# Reading a nanobody interface, mutant by mutant

The target is a glutaredoxin-dependent peroxiredoxin: MAPIGVEEIIPDGTLSYFDKDGKLQNVSIYALAEKKKVVLFGVPGAFTPTCSLKHVPGYIEKAPELKAKGVDKILCLTVNDPFVVREWAKTYPEDSAVMFLADGSATYTKSLGLELDLTERGMGIRSKRFALLLDDLVVKAANIEEGGDFKVSSADDILAVLP

The starting binder is a nanobody: QVQLQESGGGLVQAGGSLRLSCAASGRSFSDFLFGWFRQAPGKEREFVAAVLWSRGHAYYADSVKGRFTISRDNAKNTVFLQMNSLKPEDTAVYYCAGDVGRYSLSKAEGYDYWGKGTQVTVSS

Structure prediction before any mutation:
Amino acid sequence: MAPIGVEEIIPDGTLSYFDKDGKLQNVSIYALAEKKKVVLFGVPGAFTPTCSLKHVPGYIEKAPELKAKGVDKILCLTVNDPFVVREWAKTYPEDSAVMFLADGSATYTKSLGLELDLTERGMGIRSKRFALLLDDLVVKAANIEEGGDFKVSSADDILAVLP
Amino acid sequence: QVQLQESGGGLVQAGGSLRLSCAASGRSFSDFLFGWFRQAPGKEREFVAAVLWSRGHAYYADSVKGRFTISRDNAKNTVFLQMNSLKPEDTAVYYCAGDVGRYSLSKAEGYDYWGKGTQVTVSS
């Protein structure tokens, strides 16, 4: 499936996370993002170096600027089960602006055309590194990395396309 | 087999109103985006409006915002386009289109299903 592009409507899907009470929740992308301006960014894996040390911290740091420009939510997607994602999210401040969402079966990632086969690295099917800017479910920016790069999908890259 | 059938076109004076209907049949439409496109002679098909069936969310081209309203009736499997304050520039054949899976919103080539169209003529 081709990667999701600008002026498409994002498909719906179900992602998971553990809430503050430790209960596993399933949440619809449409419920999170409808009628809102949302950044949905994705990383190849929880606990991996670039994802953990650069990509996520960049969005946490820039969240006030993103919100000043009208972004209502910042969502992080990864192809990991929700138990892994919960432990990964704990490595960041509890009140961070990023909501961490698990796509453990890669079903939603594949519906976006953003799957990345890392079988040779022992990681299986993961997501490409990307950032989408959504306005009421419509893709306004689709910054998708090639290979293992981190060149186009940072918080600053999204800030550059916000009016 | 999905079928889309438009109706409600006709001749109307500038400033008037028309309501187009698109009757859809052949399957469940819960995962559809329905669009209205229009084509004037010598021009490419132009996006007018779309409605996301599951949520009822509506999207509009800038040229029709505030004048046109897209909606749907779940019980009748019908999409409507209420067109108010019509202008001669709105004259075109209007097509109903349906998109499934990946939603291309304003790009006609992304829509999987098309009606045959209904003529709207707005006289000055």

The site combines the target's N-terminal loop, including E7, E8 and I9, with helical Y30, loop residues E34, K35 and D136, and strand residues V138 and K140. Numbering is sequential along each chain, not by an antibody scheme.

Nothing here was measured: every structure and outcome is computed. Each mutant is made from the best design so far, the incumbent, and compared with it.

## 1. L52P, S54R and R55F

In the binder's CDR2, L52 and R55 lean against the target's Y30, S54 grazes it, and R55 forms a salt bridge with the target's E34. Do L52P, S54R and R55F together improve predicted binding?

No, it declines sharply, and the start remains the incumbent. The mutant cannot be placed reliably on the target. Proline may distort the loop, but the replacements cannot be judged separately.

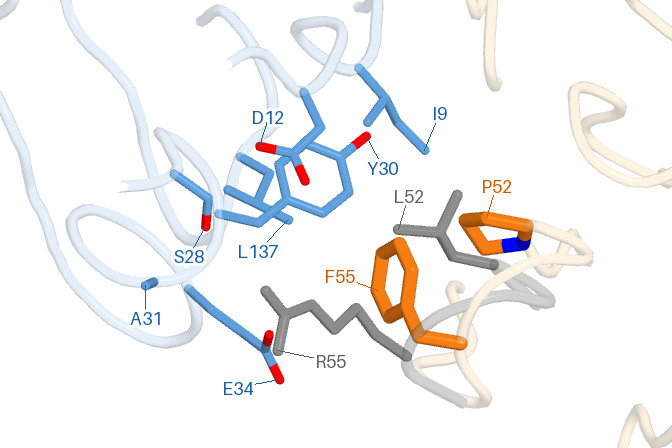
R55F and L52P near the target's I9, Y30 and E34, with old side chains gray, new ones orange and target residues blue. The close-ups each come from a single predicted structure, whose polar contacts are dashed; the discussion ignores those that don't recur across predictions.

## 2. Y59N and R102L

Y59, in CDR2, covers the target's I9 and V138 and hydrogen-bonds to its D136 backbone. R102, in CDR3, lies against the target's M1 and I4, hydrogen-bonds to its A2 and P3 backbone, and pairs with its E8. Are Y59N and R102L an upgrade?

No, they are a large predicted downgrade and are dropped. Again no trustworthy complex emerges. Losing the ring, the charge or both could be responsible.

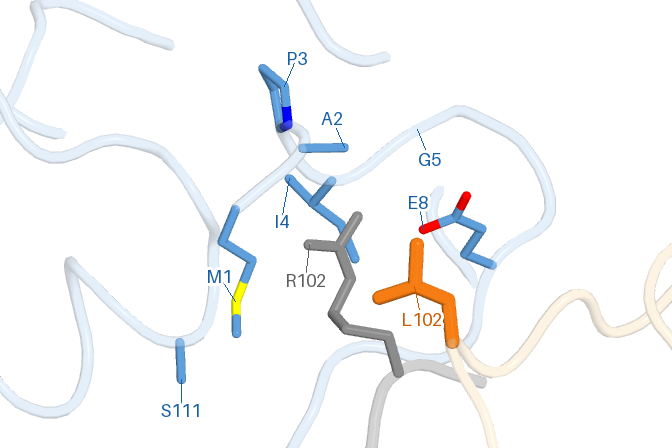
R102L beside the target's M1, A2, P3, I4 and E8.

## 3. R55I

The binder's R55 touches the target's Y30 and pairs with its E34. Does predicted binding rise after R55I alone?

Yes, it rises, and this mutant becomes the incumbent. Isoleucine keeps the Y30 contact without the salt bridge. The binder's L52 now reaches the target's I9, while its H57 gains contact with K35 and loses a hydrogen bond to E34. A compact hydrophobic side chain probably suits the tyrosine ring, and exposed salt bridges often contribute little.

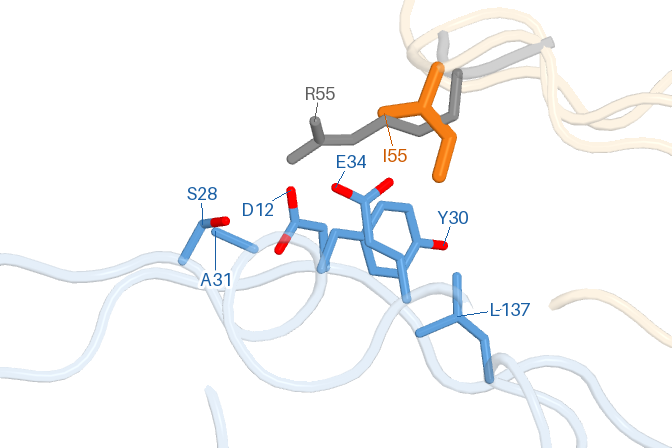
R55I near the target's Y30, A31 and E34.

## 4. L52I

The binder's L52 now touches both I9 and Y30 of the target. Is L52I harmful or helpful to the complex?

It is predicted to be harmful, so leucine stays. Isoleucine touches the same residues, and the contacts do not explain the loss.

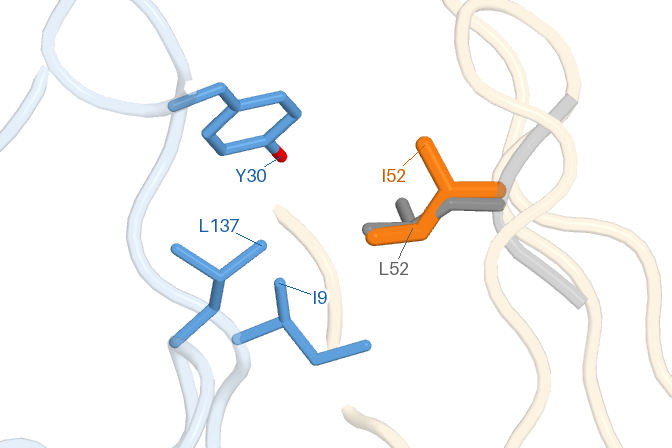
L52I beside the target's I9, Y30 and L137.

## 5. I55P and L105R

The binder's I55 rests against the target's Y30, and L105, in CDR3, against its I9 and V138. Do I55P and L105R improve binding?

No, predicted binding declines steeply, and neither is kept. Yet proline still touches Y30, and arginine keeps leucine's partners while adding a salt bridge and a hydrogen bond to the target's E7. Proline might strain CDR2, though this pair cannot establish that. More contacts need not mean a better design.

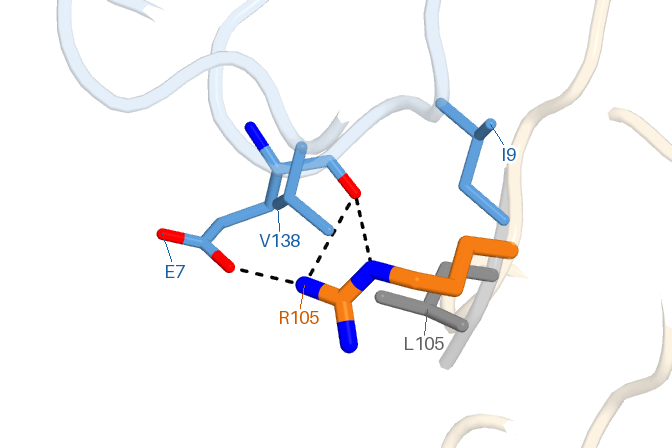
L105R beside the target's E7, I9 and V138.

## 6. L52I and Y103W

The binder's L52 spans the target's I9 and Y30. Y103, in CDR3, lies against that same I9, and their backbones are hydrogen-bonded. Are L52I and Y103W an upgrade?

Yes, a predicted upgrade, and both enter the incumbent. W103 preserves tyrosine's contacts, while I52 touches only I9. The binder's H57 regains its bond to the target's E34, and L105 gains a backbone bond to the target's E7. Since L52I alone hurt, tryptophan probably drives the gain, by itself or in concert with I52. Its broader ring may cover I9 better.

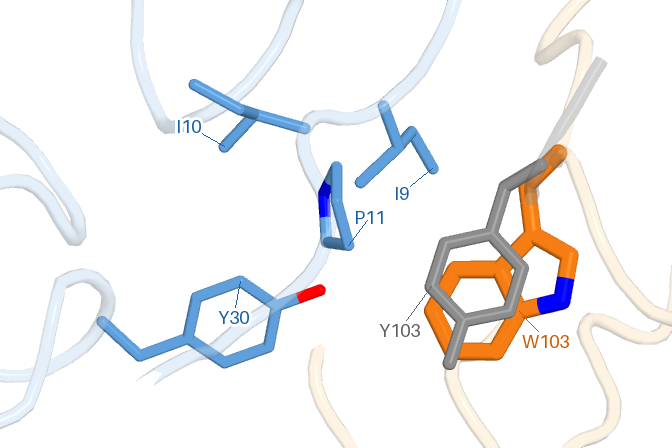
Y103W near the target's I9, P11 and Y30.

## 7. I52V

The binder's I52 sits against the target's I9. Does binding rise after I52V?

No, it is predicted to fall, so isoleucine stays. Valine only skims I9, and the binder's H57 loses hold of the target's E34, although S106 gains a hydrogen bond to the target's E7. Valine seems too short to fill this space.

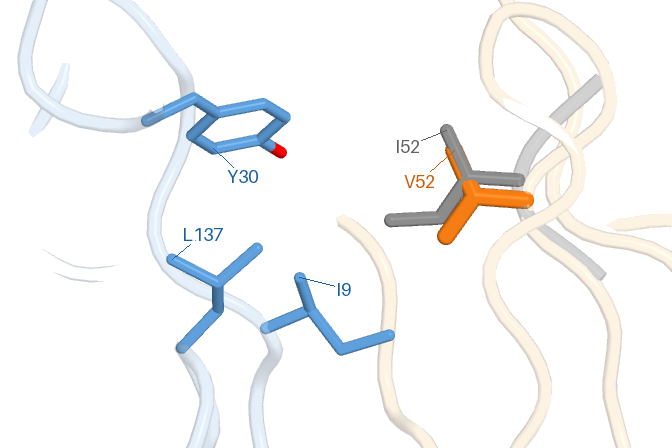
I52V beside the target's I9, Y30 and L137.

## 8. Y59T

The binder's Y59 lies across the target's I9 and V138 and bonds to its D136 backbone. Is Y59T harmful or helpful?

It is very harmful in the prediction, and tyrosine stays. Threonine just brushes V138, and neighboring H57 loses its bond to the target's E34 and its contact with K35. Threonine has a hydroxyl too, but apparently lacks the reach and surface of the ring.

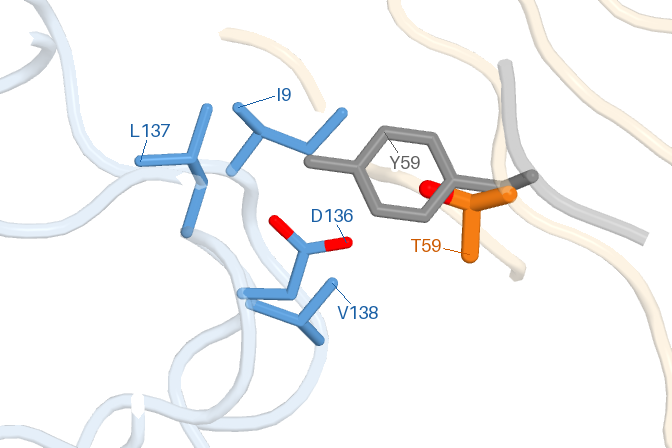
Y59T near the target's I9, D136 and V138.

## 9. I52W and Y59S

Both I52 and Y59 of the binder touch the target's I9, with Y59 also reaching V138 and D136. Do I52W and Y59S improve binding?

No, predicted binding declines greatly, and the incumbent stands. No dependable binding arrangement is found. Serine plausibly shares threonine's shortcomings, and tryptophan may crowd the site, but their effects are entangled.

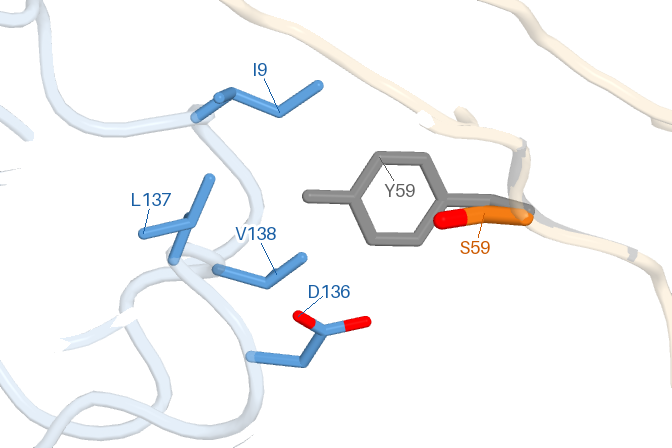
Y59S, laid onto the earlier design's pose, near the target's I9, D136 and V138.

## 10. D99Q, S104T and L105R

In CDR3, D99 makes no lasting contact with the target, and S104 grazes its E7 and E8. L105 touches the target's I9 and V138 and shares a backbone bond with E7. Are D99Q, S104T and L105R an upgrade?

Yes, they are a predicted upgrade, and all three carry forward. Q99 and T104 remain as peripheral as their predecessors, while the binder's I52 shifts from I9 to Y30. R105 trades the backbone bond for a salt bridge with E7 and still covers I9 and V138, though it approaches the target's positive K140.

Arginine's hydrocarbon stem may stand in for leucine while its tip finds the acid. That would cast suspicion on proline in mutant 5, but no mutant isolates any of these replacements.

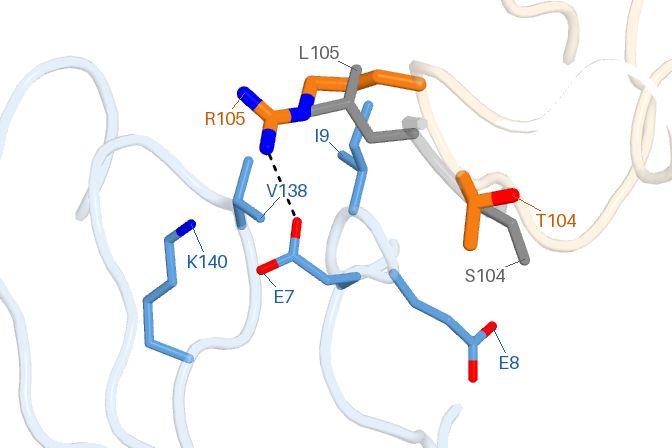
L105R and S104T near the target's E7, E8, I9, V138 and K140.

## 11. R102T and R105L

The binder's R102 grips the target's M1 through I4 and pairs with E8. R105 pairs with the target's E7 and covers I9 and V138. Does binding rise after R102T and R105L?

No, it is predicted to fall a long way, and both arginines stay. T102 merely rests against E8, while L105 touches I9 and recovers the backbone bond to E7. Both salt bridges vanish. The lost grip on the N-terminus is a likely contributor, though its share is unknown.

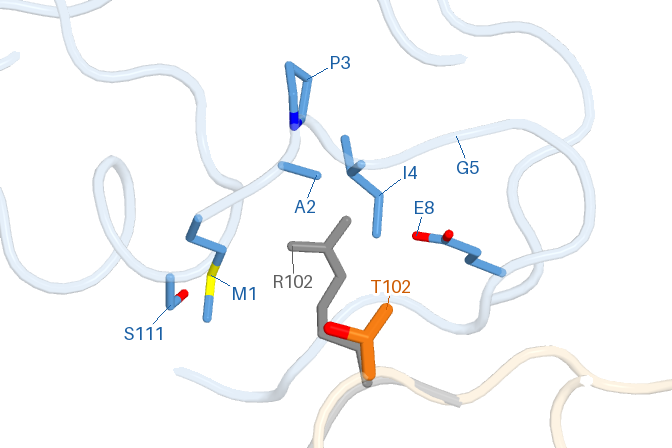
R102T near the target's M1, A2, P3, I4 and E8.

## 12. I55R and R102N

The binder's I55 meets the target's Y30, and R102 holds the target's N-terminus and E8. Are I55R and R102N harmful or helpful?

They are strongly harmful to the modelled complex and are discarded. R55 restores its salt bridge with the target's E34, but the binder's H57 loses that partner. N102 hardly reaches M1. Both replacements may cost something: arginine already fared worse at 55, and asparagine is short and uncharged.

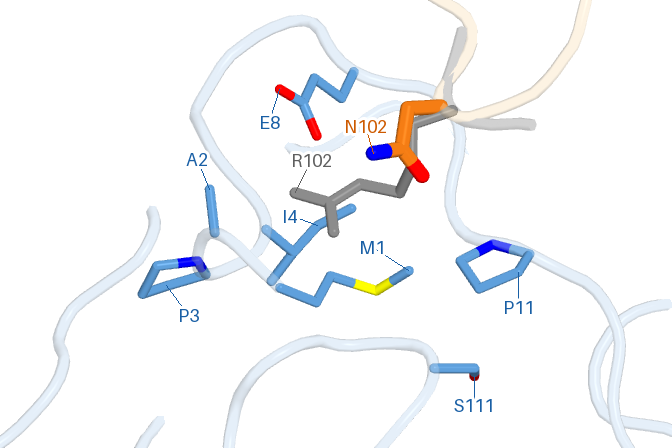
R102N near the target's M1, P3, I4 and E8.

## 13. Y59N

The binder's Y59 still joins the target's I9, V138 and D136 backbone. Does Y59N on its own improve binding?

No, predicted binding declines sharply, so Y59 remains. Like threonine, asparagine only glances off V138, and the binder's H57 again loses its E34 bond and K35 contact. Two separate single replacements now suggest that tyrosine both covers the hydrophobic patch and steadies its neighbor.

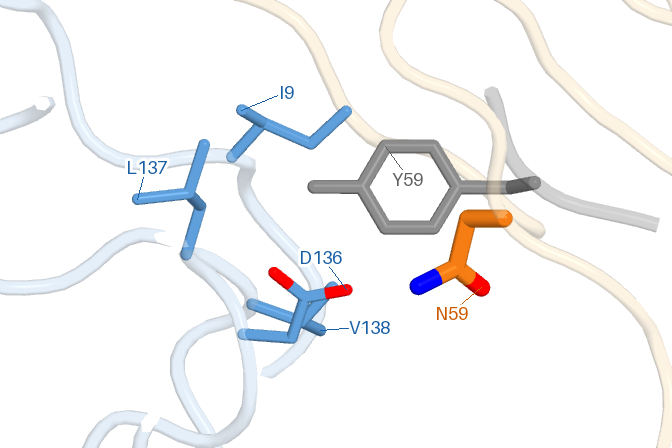
Y59N near the target's I9, D136 and V138.

## 14. I55R and S106T

The binder's I55 lies against the target's Y30, while S106, in CDR3, has no consistent partner. Are I55R and S106T an upgrade?

No, a predicted downgrade, and neither is retained. R55 touches Y30 and pairs with the target's E34, T106 remains unengaged, and the binder's R102 slips off the target's M1. This agrees with the earlier preference for isoleucine at 55, although threonine could contribute.

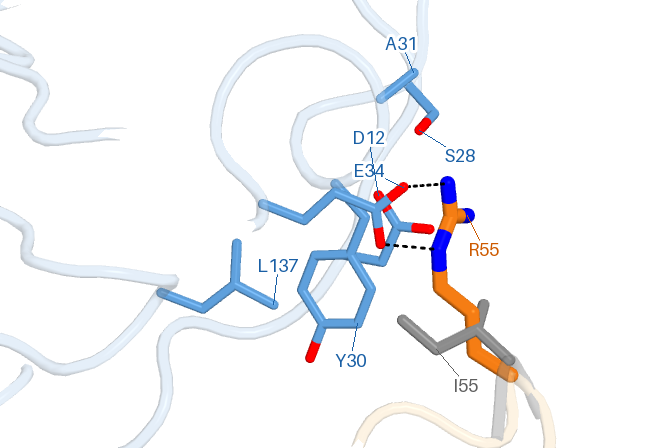
I55R near the target's Y30, A31 and E34.

## 15. H57Y

H57, in CDR2, hydrogen-bonds to the target's E34 and D136 and nestles against both, as well as K35. Does binding rise after H57Y?

No, it falls in the prediction, and histidine stays. Tyrosine keeps K35 and D136 but loses E34. Histidine's compact ring, with a nitrogen on either side, seems better shaped to link these acids.

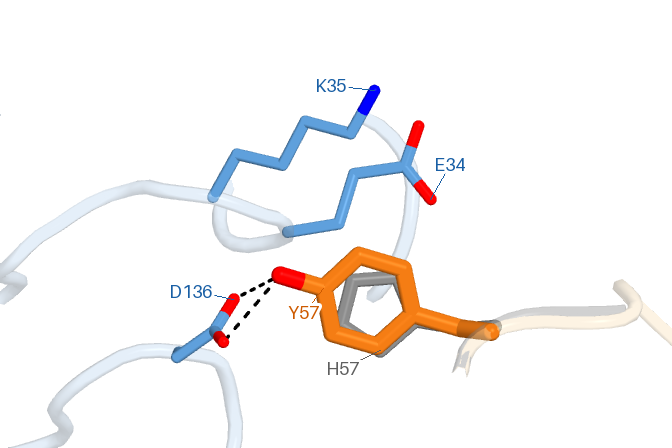
H57Y beside the target's E34, K35 and D136.

## The resulting design

The overall best is mutant 10: QVQLQESGGGLVQAGGSLRLSCAASGRSFSDFLFGWFRQAPGKEREFVAAVIWSIGHAYYADSVKGRFTISRDNAKNTVFLQMNSLKPEDTAVYYCAGQVGRWTRSKAEGYDYWGKGTQVTVSS

It carries L52I, R55I, D99Q, Y103W, S104T and L105R. Its interface is confidently modelled, and its predicted binding is far better than the start's.

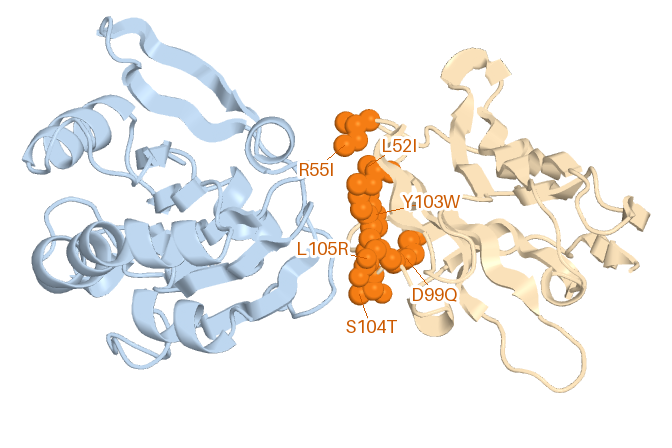
The whole final complex, with the target pale blue, the binder pale orange and side chains that differ from the start as orange spheres.

## What does this target want?

The predictions favor hydrophobic cover over the target's I9, V138 and Y30, edged with polar contacts. On the binder, they favor tyrosine at 59 to span I9 and V138 and reach the D136 backbone, and arginine at 102 to hold the N-terminus and E8, though 102 was only changed alongside other positions. Histidine at 57 links E34 and D136, isoleucine at 55 suits Y30, and tryptophan at 103 joins the untested L33 against I9. Position 52 appears to need an aliphatic side chain of leucine or isoleucine size. Arginine at 105 is compatible with E7, but its own benefit is unproven.

The predictions argue against small polar residues at 59, shorter uncharged ones at 102, valine at 52 and tyrosine at 57. They also suggest caution with proline in CDR2, and with giving up isoleucine at 55 for a salt bridge to the target's E34.